The target is a fibronectin type-III domain-containing protein from Lentimicrobium sp., and the sequence used here may represent just one domain of it. The site of interest spans several strands and their adjoining loops, with a mix of hydrophobic, polar and charged side chains.

Target sequence: MTGKAASLPVIDDVDVVIDGGTATISANITPGNASTIVGLQHGATNEYGTDTRSEESPLSGYETVRDEWEITGLLPGTYHYMIYATNALGTAETEDLTFEII

The starting design, an 81-residue minibinder: NSVSFAGMEFESLEEFKEFIRAAAKASGKPEEYKEIAEELAELAEKYLSEGLKEEFFEFFAEPRYYDFFMILWRYYRRLRR

Computed backbone of the complex, before any changes:
């Protein structure tokens, strides 16, 4: 039953929830039946500056997992992020995404 | 003898090894990643010369090498745009 070929990872259902100076980012990650590294790049510009690997990384198998990141202590402003998931076949990335702290 | 690894393409294994070293140098933290890059270049020679791509990739799942995959990928994207 567990002989499926490996495939590229899939990232979907990206969401962000803002509460004061805290942003909680989450996404569904499907590893593609291969060892998969997952992380978040974020910062005040579209060049980010911080890379935070998910605590459950690396993932394996084909079961979709919801990864979550909490960024606290943010001053008002616009922030950028992108999520990546990579295995030996290649890397899936989101587009550059933003959120605002008011 | 071209090399394809994790969605990146190189004309040779030697080019990939030099790319690993260059990525560390361009990382913004070259002193932090210098030794790691040399280790990964040696591992790349050992594993990719035998076609063992998944085995080489598994090293990036180890804590010592965690951050370096994204260093490689972003540098690749920057140079290949």
């Amino acid at each position: 039953m567990t002989g499926k070929a490996a495939s590229l990872p899939v990232i979907d259902d990206v969401d962000v929830v803002i509460d004061g100076g805290t942003a909680t980012i989450s996404a569904n990650i499907t590893p593609g039946n291969a060892s998969t590294i997952v992380g978040l790049q974020h910062g005040a510009t579209n060049e980010y500056g911080t890379d935070t690997r998910s605590e459950e990384s690396p993932l394996s198998g084909y079961e979709t997992v919801r990864d979550e990141w909490e960024i606290t202590g943010l001053l008002p402003g616009t922030y950028h992020y992108m999520i990546y998931a990579t295995n030996a076949l290649g890397t899936a990335e989101t587009e550059d995404l933003t959120f605002e702290i008011i | 003898n071209s090399v394809s690894f994790a969605g990146m393409e190189f004309e040779s294994l030697e080019e990939f090894k030099e790319f690993i070293r260059a990525a560390a140098k361009a990382s913004g933290k070259p002193e932090e990643y210098k030794e790691i890059a040399e280790e990964l270049a040696e591992l790349a020679e050992k594993y990719l010369s035998e076609g063992l791509k998944e085995e080489f990739f598994e090293f990036f799942a180890e804590p010592r090498y965690y951050d370096f995959f994204m260093i490689l990928w972003r540098y690749y994207r920057r140079l290949r745009r």

All structures and binding effects described here are computed, and none has been measured. Each candidate carries mutations in the binder and is compared with the baseline, the best design up to that point.

The candidate p.Gly7Met/p.Tyr66Glu is predicted to leave the binder's hold on the target looser than that of the starting design. Both positions lie in binder loops. Neither design settles into a reliable pose, so the comparison is uncertain and no contact can explain it. The starting design remains the baseline.

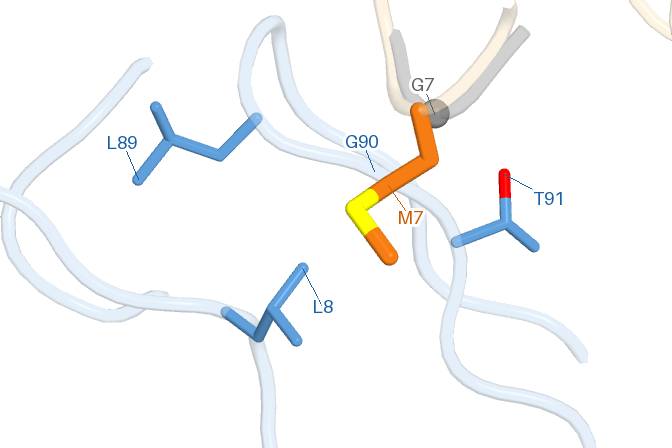
Close-up of p.Gly7Met with target Leu8, Leu89, Gly90 and Thr91, showing the old side chain in gray, the new one in orange and target residues in blue. Here and below, any dashes link polar atoms that lie close in one sampled model; a bond that most other predictions lack is treated as absent in the text.

Predicted binding with p.Met70Ala/p.Trp73Tyr improves. Both mutations sit in helix 4, and the binder now adopts a well-defined pose. Ala70 rests against target Asp51, while Tyr73 lies on target Tyr84 and Thr91 and hydrogen-bonds to target Glu93. Tyrosine plausibly suits this spot because it offers both a ring for packing and a hydroxyl for the carboxylate, though either mutation could be responsible. This candidate becomes the baseline.

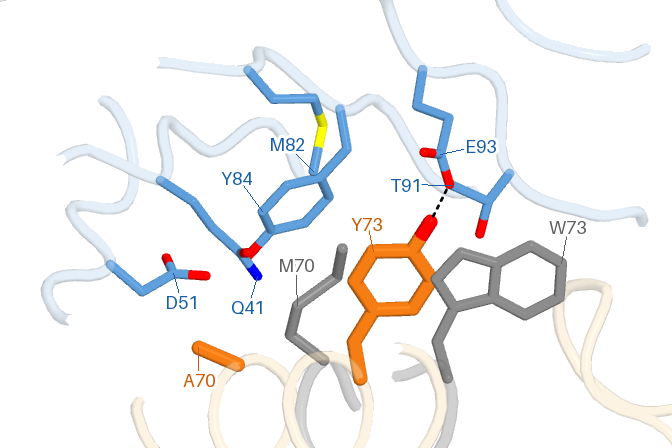
Close-up of p.Met70Ala/p.Trp73Tyr with target Asp51, Tyr84, Thr91 and Glu93.

The p.Phe60Glu/p.Phe69Leu form of the binder is expected to grip the target far less tightly, and it has no dependable pose. In the baseline, Phe69 of helix 4 covers target Ile37, Tyr84 and Thr86, a patch that leucine may be too small to span. Phe60 of helix 3 hydrogen-bonds to target Arg53 through its backbone, so a charge there might instead disturb the binder's own packing. Both phenylalanines stay.

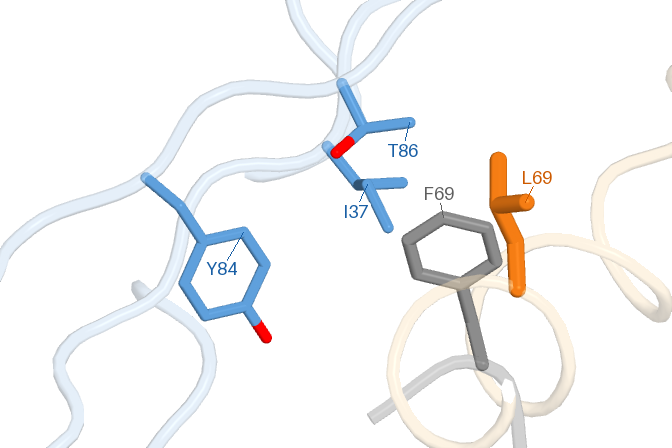
Close-up of p.Phe69Leu with target Ile37, Tyr84 and Thr86.

The modeled complex suggests that p.Glu54Leu/p.Ala61Val, both in helix 3, tightens binding. Leu54 lies against target Ala88 as the glutamate did, but places no charge beside that methyl group. Val61 keeps alanine's contact with target Pro58 and also reaches target Ile37. A better hydrophobic match at either position could account for the gain, and both mutations are carried forward.

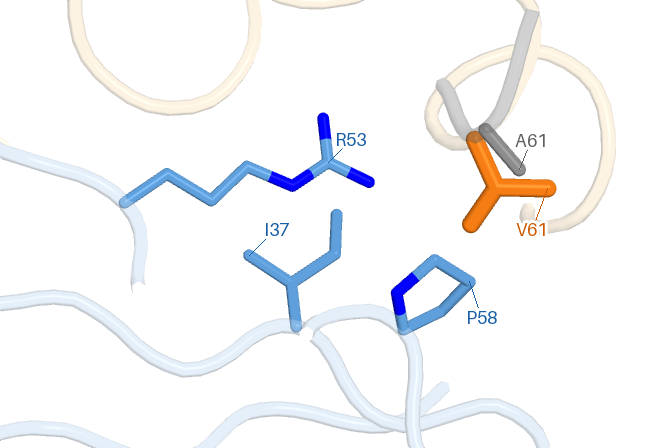
Close-up of p.Ala61Val with target Ile37, Arg53 and Pro58.

With p.Tyr66Glu/p.Tyr73Trp, binding is expected to decrease sharply relative to the baseline. The binder can no longer be placed with confidence. It gives up Tyr66, a loop residue that leaned on target Arg53, and Tyr73, which packed against the strands and hydrogen-bonded to target Glu93. Either loss could matter, and the baseline stands.

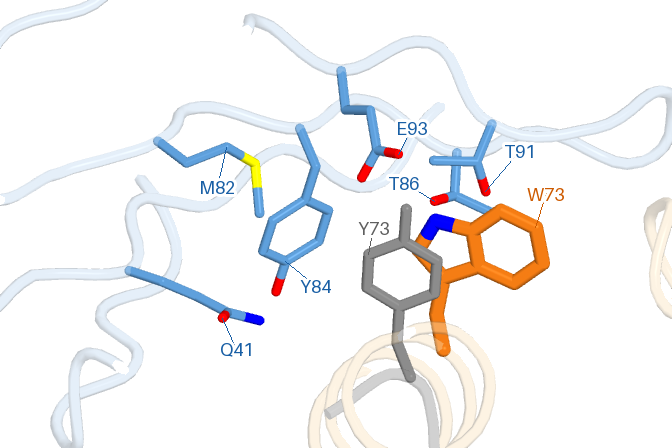
Close-up of p.Tyr73Trp with target Tyr84, Thr86, Thr91 and Glu93.

Should the loop mutations p.Glu62Val/p.Tyr66Glu be made, recognition of the target is predicted to deteriorate. Position 62 makes no lasting contact as either residue. Glu66 trades the tyrosine's packing on target Arg53 for a backbone hydrogen bond, with no salt bridge. Opposite charges evidently need not pair just because they are close. Neither mutation is kept.

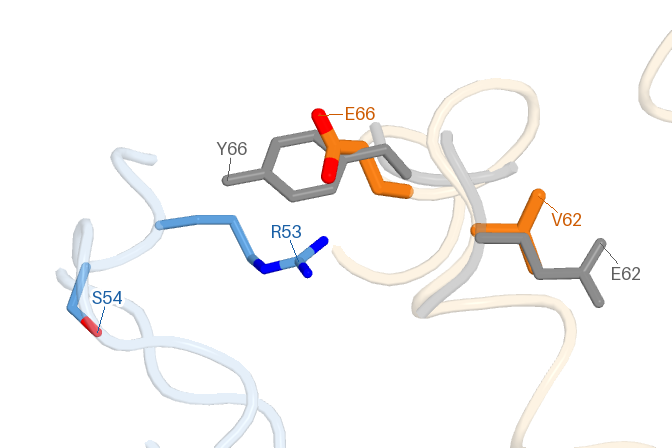
Close-up of p.Glu62Val/p.Tyr66Glu with target Arg53 and Ser54.

The candidate p.Lys53Glu/p.Tyr73Trp leaves the modeled hold on the target looser. Binder Lys53, in helix 3, only grazed target Ala88, and the glutamate has no stable contact. Trp73 retains the tyrosine's packing and adds target Met82, but loses the hydrogen bond to target Glu93, which may be worth more than the extra surface. Elsewhere, the backbone of binder Val61 gains a hydrogen bond to target Arg53, while binder Phe57 leaves target Ser35. The baseline is unchanged.

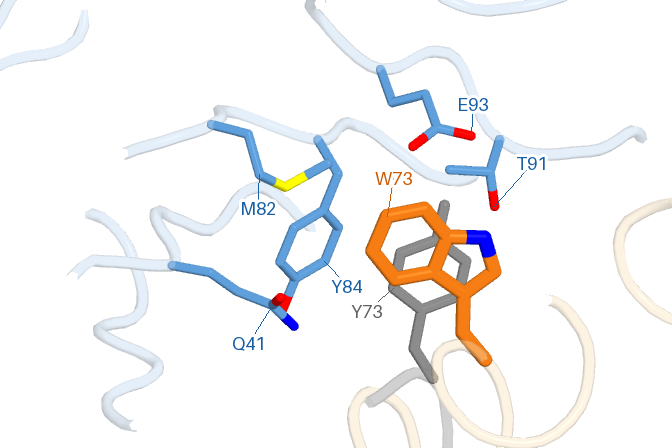
Close-up of p.Tyr73Trp with target Met82, Tyr84, Thr91 and Glu93.

Computed binding with p.Tyr66Glu/p.Ala70Pro improves. This time Glu66 both packs against target Arg53 and forms a salt bridge with it, while Pro70 keeps alanine's contact with target Asp51. Every earlier candidate containing Glu66 fared worse, so context seems to matter. Proline may stiffen the early part of helix 4 and help position the preceding loop, although it is not tested alone. The pair enters the baseline.

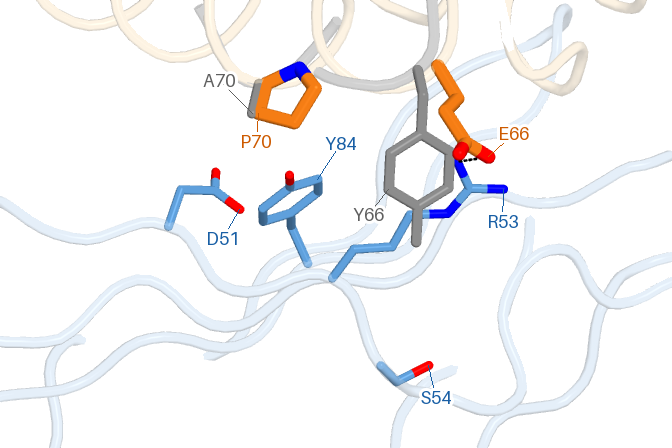
Close-up of p.Tyr66Glu/p.Ala70Pro with target Asp51, Arg53 and Tyr84.

The p.Lys53Ala/p.Glu62Val form is predicted to grip the target more tightly. Ala53 gives up a marginal contact with target Ala88. Val62, unlike the glutamate it replaces, settles against target Ser35, Ile37 and Pro58, a largely nonpolar surface. The wider interface shifts too: binder Glu58 packs on target Ser35 and hydrogen-bonds to its backbone, and binder Glu66 reaches target Ile37, while binder Phe5 and Ala6 lose contacts at target Ala88 and Thr91. Valine found no partner here earlier, so its value probably depends on this pose. Both mutations are retained.

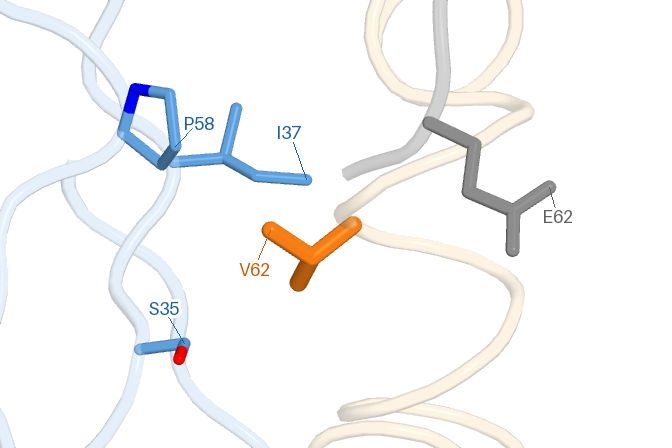
Close-up of p.Glu62Val with target Ser35, Ile37 and Pro58, with the two designs superimposed.

Modeling suggests that p.Glu66Phe/p.Tyr73Trp loosens binding. Phe66 still touches target Ile37 and Arg53, but loses the salt bridge, a hydrogen bond to target Ser57 and contact with target Pro58. Trp73 again packs without hydrogen-bonding to target Glu93. Helix 4 suffers further losses, as Phe69 leaves target Tyr84, Arg74 loses its salt bridge to target Asp51, and Arg77 leaves target Met82. The larger rings may keep the helix from seating closely, and the candidate is set aside.

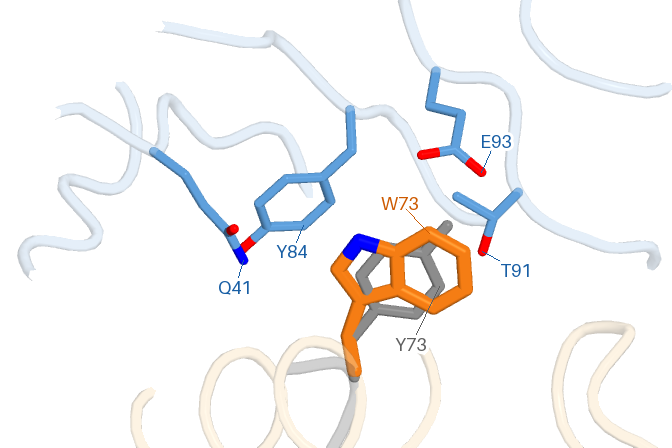
Close-up of p.Tyr73Trp with target Gln41, Tyr84, Thr91 and Glu93.

For p.Leu54Pro/p.Arg81Lys, binding is expected to decrease. Position 54 merely brushes target Ala88 either way, but proline may distort helix 3, and Glu58 on that helix loses its hydrogen bond to the backbone of target Ser35. At the binder's C-terminus, Lys81 only skims target Asn46 and Glu47, whereas arginine formed a salt bridge with Glu47. Keeping a charge does not guarantee keeping its partner. The baseline stays.

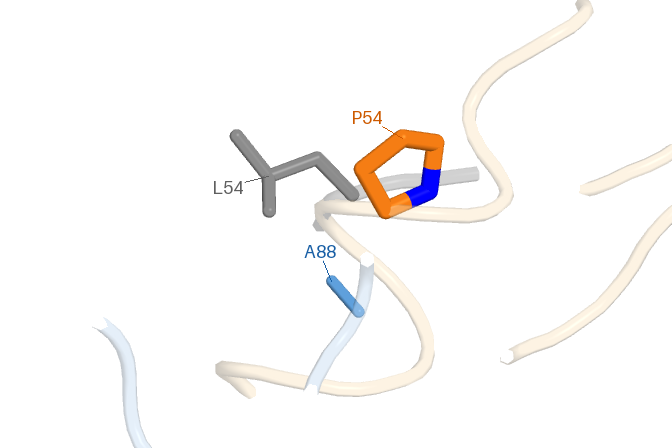
Close-up of p.Leu54Pro with target Ala88.

If p.Ala6Asn/p.Phe57Met is introduced, predicted recognition deteriorates greatly, and no reliable pose remains. In the baseline, Phe57 of helix 3 lies across target Thr86, Asn87 and Ala88, and flexible methionine may be a poor substitute for its flat ring. Ala6, in a loop, lightly touches the target from Thr86 to Thr91, where asparagine could be crowded. Neither mutation is adopted.

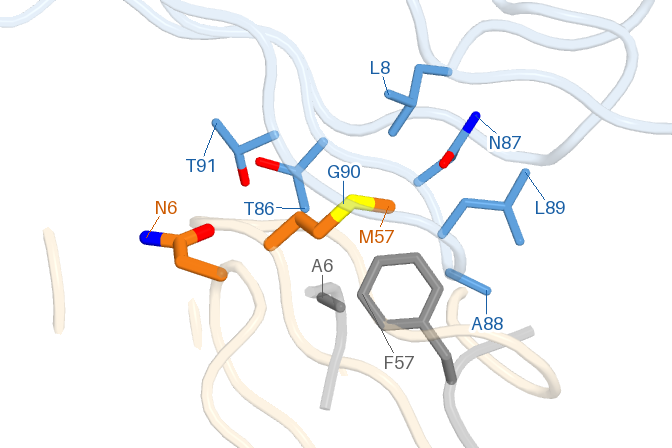
Close-up of p.Ala6Asn/p.Phe57Met with target Thr86, Asn87, Ala88 and Thr91, with the two designs superimposed.

The helix 4 pair p.Tyr73Ile/p.Arg74Trp leaves the computed hold looser. Ile73 touches target Tyr84 and Thr86 but no longer engages Thr91 or Glu93. Arg74 had a salt bridge with target Asp51 and a hydrogen bond to the backbone of target Gly49, whereas Trp74 turns to target Gln41 and the backbone of Glu47. Binder Ala6, Pro70 and Arg77 gain contacts, while Glu66 and Phe69 lose some. The new contacts apparently do not make up for the old, and the baseline is kept.

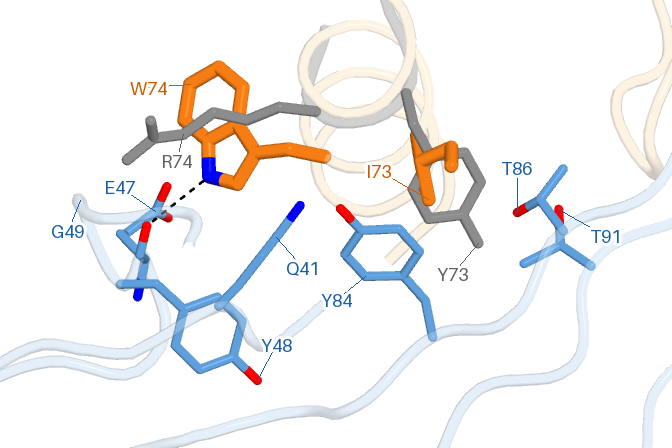
Close-up of p.Tyr73Ile/p.Arg74Trp with target Gln41, Glu47, Gly49, Tyr84 and Thr86.

Predicted binding with p.Phe57Leu/p.Glu66Phe worsens greatly. Leu57 keeps no steady contact with the target, again suggesting that this position needs a ring. Phe66 packs on target Arg53, Ser57 and Pro58, but misses Ile37 and lacks the glutamate's polar bonds. Binder Glu58 and Val62 also let go of target Ser35, although the backbone of binder Ala6 gains a hydrogen bond to target Thr91. The candidate is dropped.

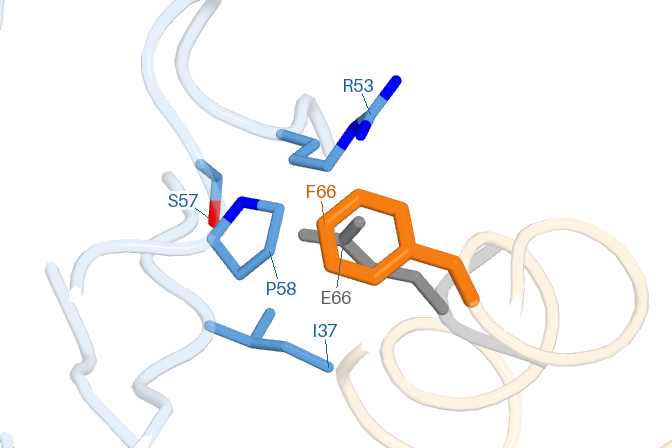
Close-up of p.Glu66Phe with target Ile37, Arg53, Ser57 and Pro58.

The p.Glu66Ile/p.Arg74Met form is expected to grip the target more tightly. Ile66 packs against target Ile37, Arg53 and Pro58, and Met74 lies on target Gly49 and Asp51. Two salt bridges and the hydrogen bonds to target Ser57 and Gly49 disappear, as does the contact of binder Phe69 with target Tyr84, so the contacts alone do not explain the gain. Burying charges costs hydration, and nonpolar side chains slimmer than aromatic rings may fill these spaces more cheaply. This becomes the baseline.

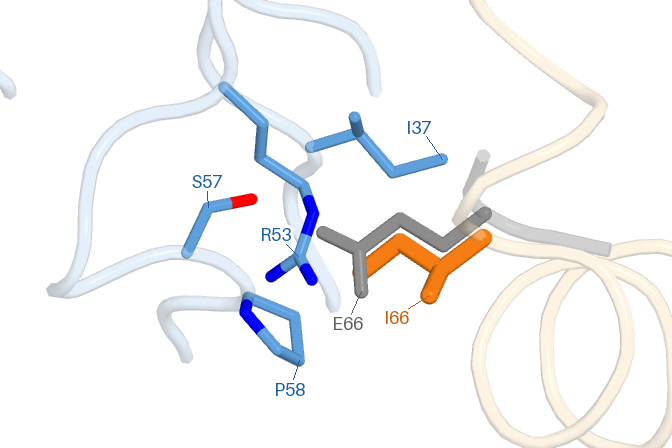
Close-up of p.Glu66Ile with target Ile37, Arg53, Ser57 and Pro58.

The modeled complex indicates that p.Phe57Tyr/p.Asp67Pro loosens binding. Tyr57 hydrogen-bonds to the backbone of target Ser35 and Thr86, but loses phenylalanine's packing on target Ile37 and Thr86. Binder Glu58 and Val62 lose their hold on target Ser35, perhaps displaced by the hydroxyl, while binder Val61 gains packing nearby. In the loop, Pro67 scarcely reaches target Arg53, with which aspartate formed a salt bridge. Neither mutation is kept.

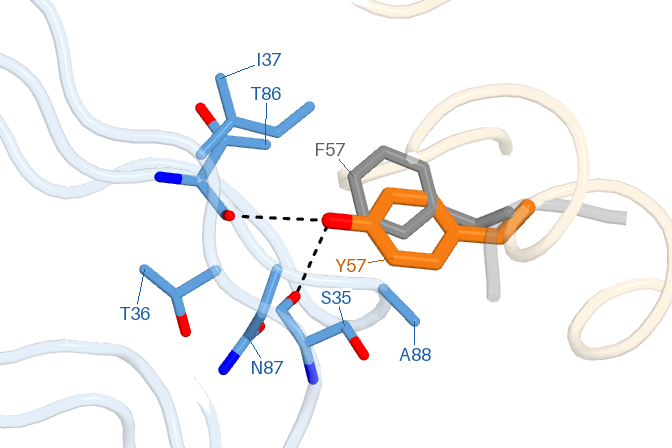
Close-up of p.Phe57Tyr with target Ser35, Ile37, Thr86, Asn87 and Ala88.

The best design overall carries p.Lys53Ala/p.Glu54Leu/p.Ala61Val/p.Glu62Val/p.Tyr66Ile/p.Met70Pro/p.Trp73Tyr/p.Arg74Met. It has a confidently modeled interface and is predicted to bind far better than the starting design.

Its sequence is: NSVSFAGMEFESLEEFKEFIRAAAKASGKPEEYKEIAEELAELAEKYLSEGLALEFFEFFVVPRYIDFFPILYMYYRRLRR

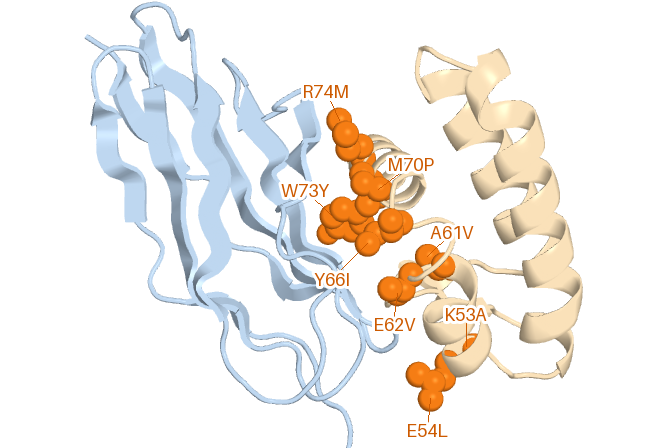
The whole final complex, with the target in pale blue, the binder in pale orange and side chains that differ from the start as orange spheres.

Because mutations came in pairs, the preferences at single positions remain inferences. The predictions favor a hydrophobic cluster around target Ile37, with phenylalanine at binder positions 57 and 69 also covering target Thr86, and branched aliphatic residues at 62 and 66 reaching target Pro58. Along helix 4, they favor a compact Pro70 and a flexible Met74 over target Asp51, with Tyr73 lying on target Tyr84 and Thr91 and hydrogen-bonding to Glu93. Polar contacts surround this core: binder Glu58 with target Ser35, Asp67 with target Arg53, Arg77 with target Glu93, and Arg81 with target Glu47.

The predictions argue against replacing Phe57, Phe69 or Tyr73, even with similar residues. They also disfavor candidates with phenylalanine at 66, tryptophan at 74, or proline at 54 or 67. Side chains that fit closely while preserving their neighbors' contacts appear to serve this target better than added bulk or as many salt bridges as possible.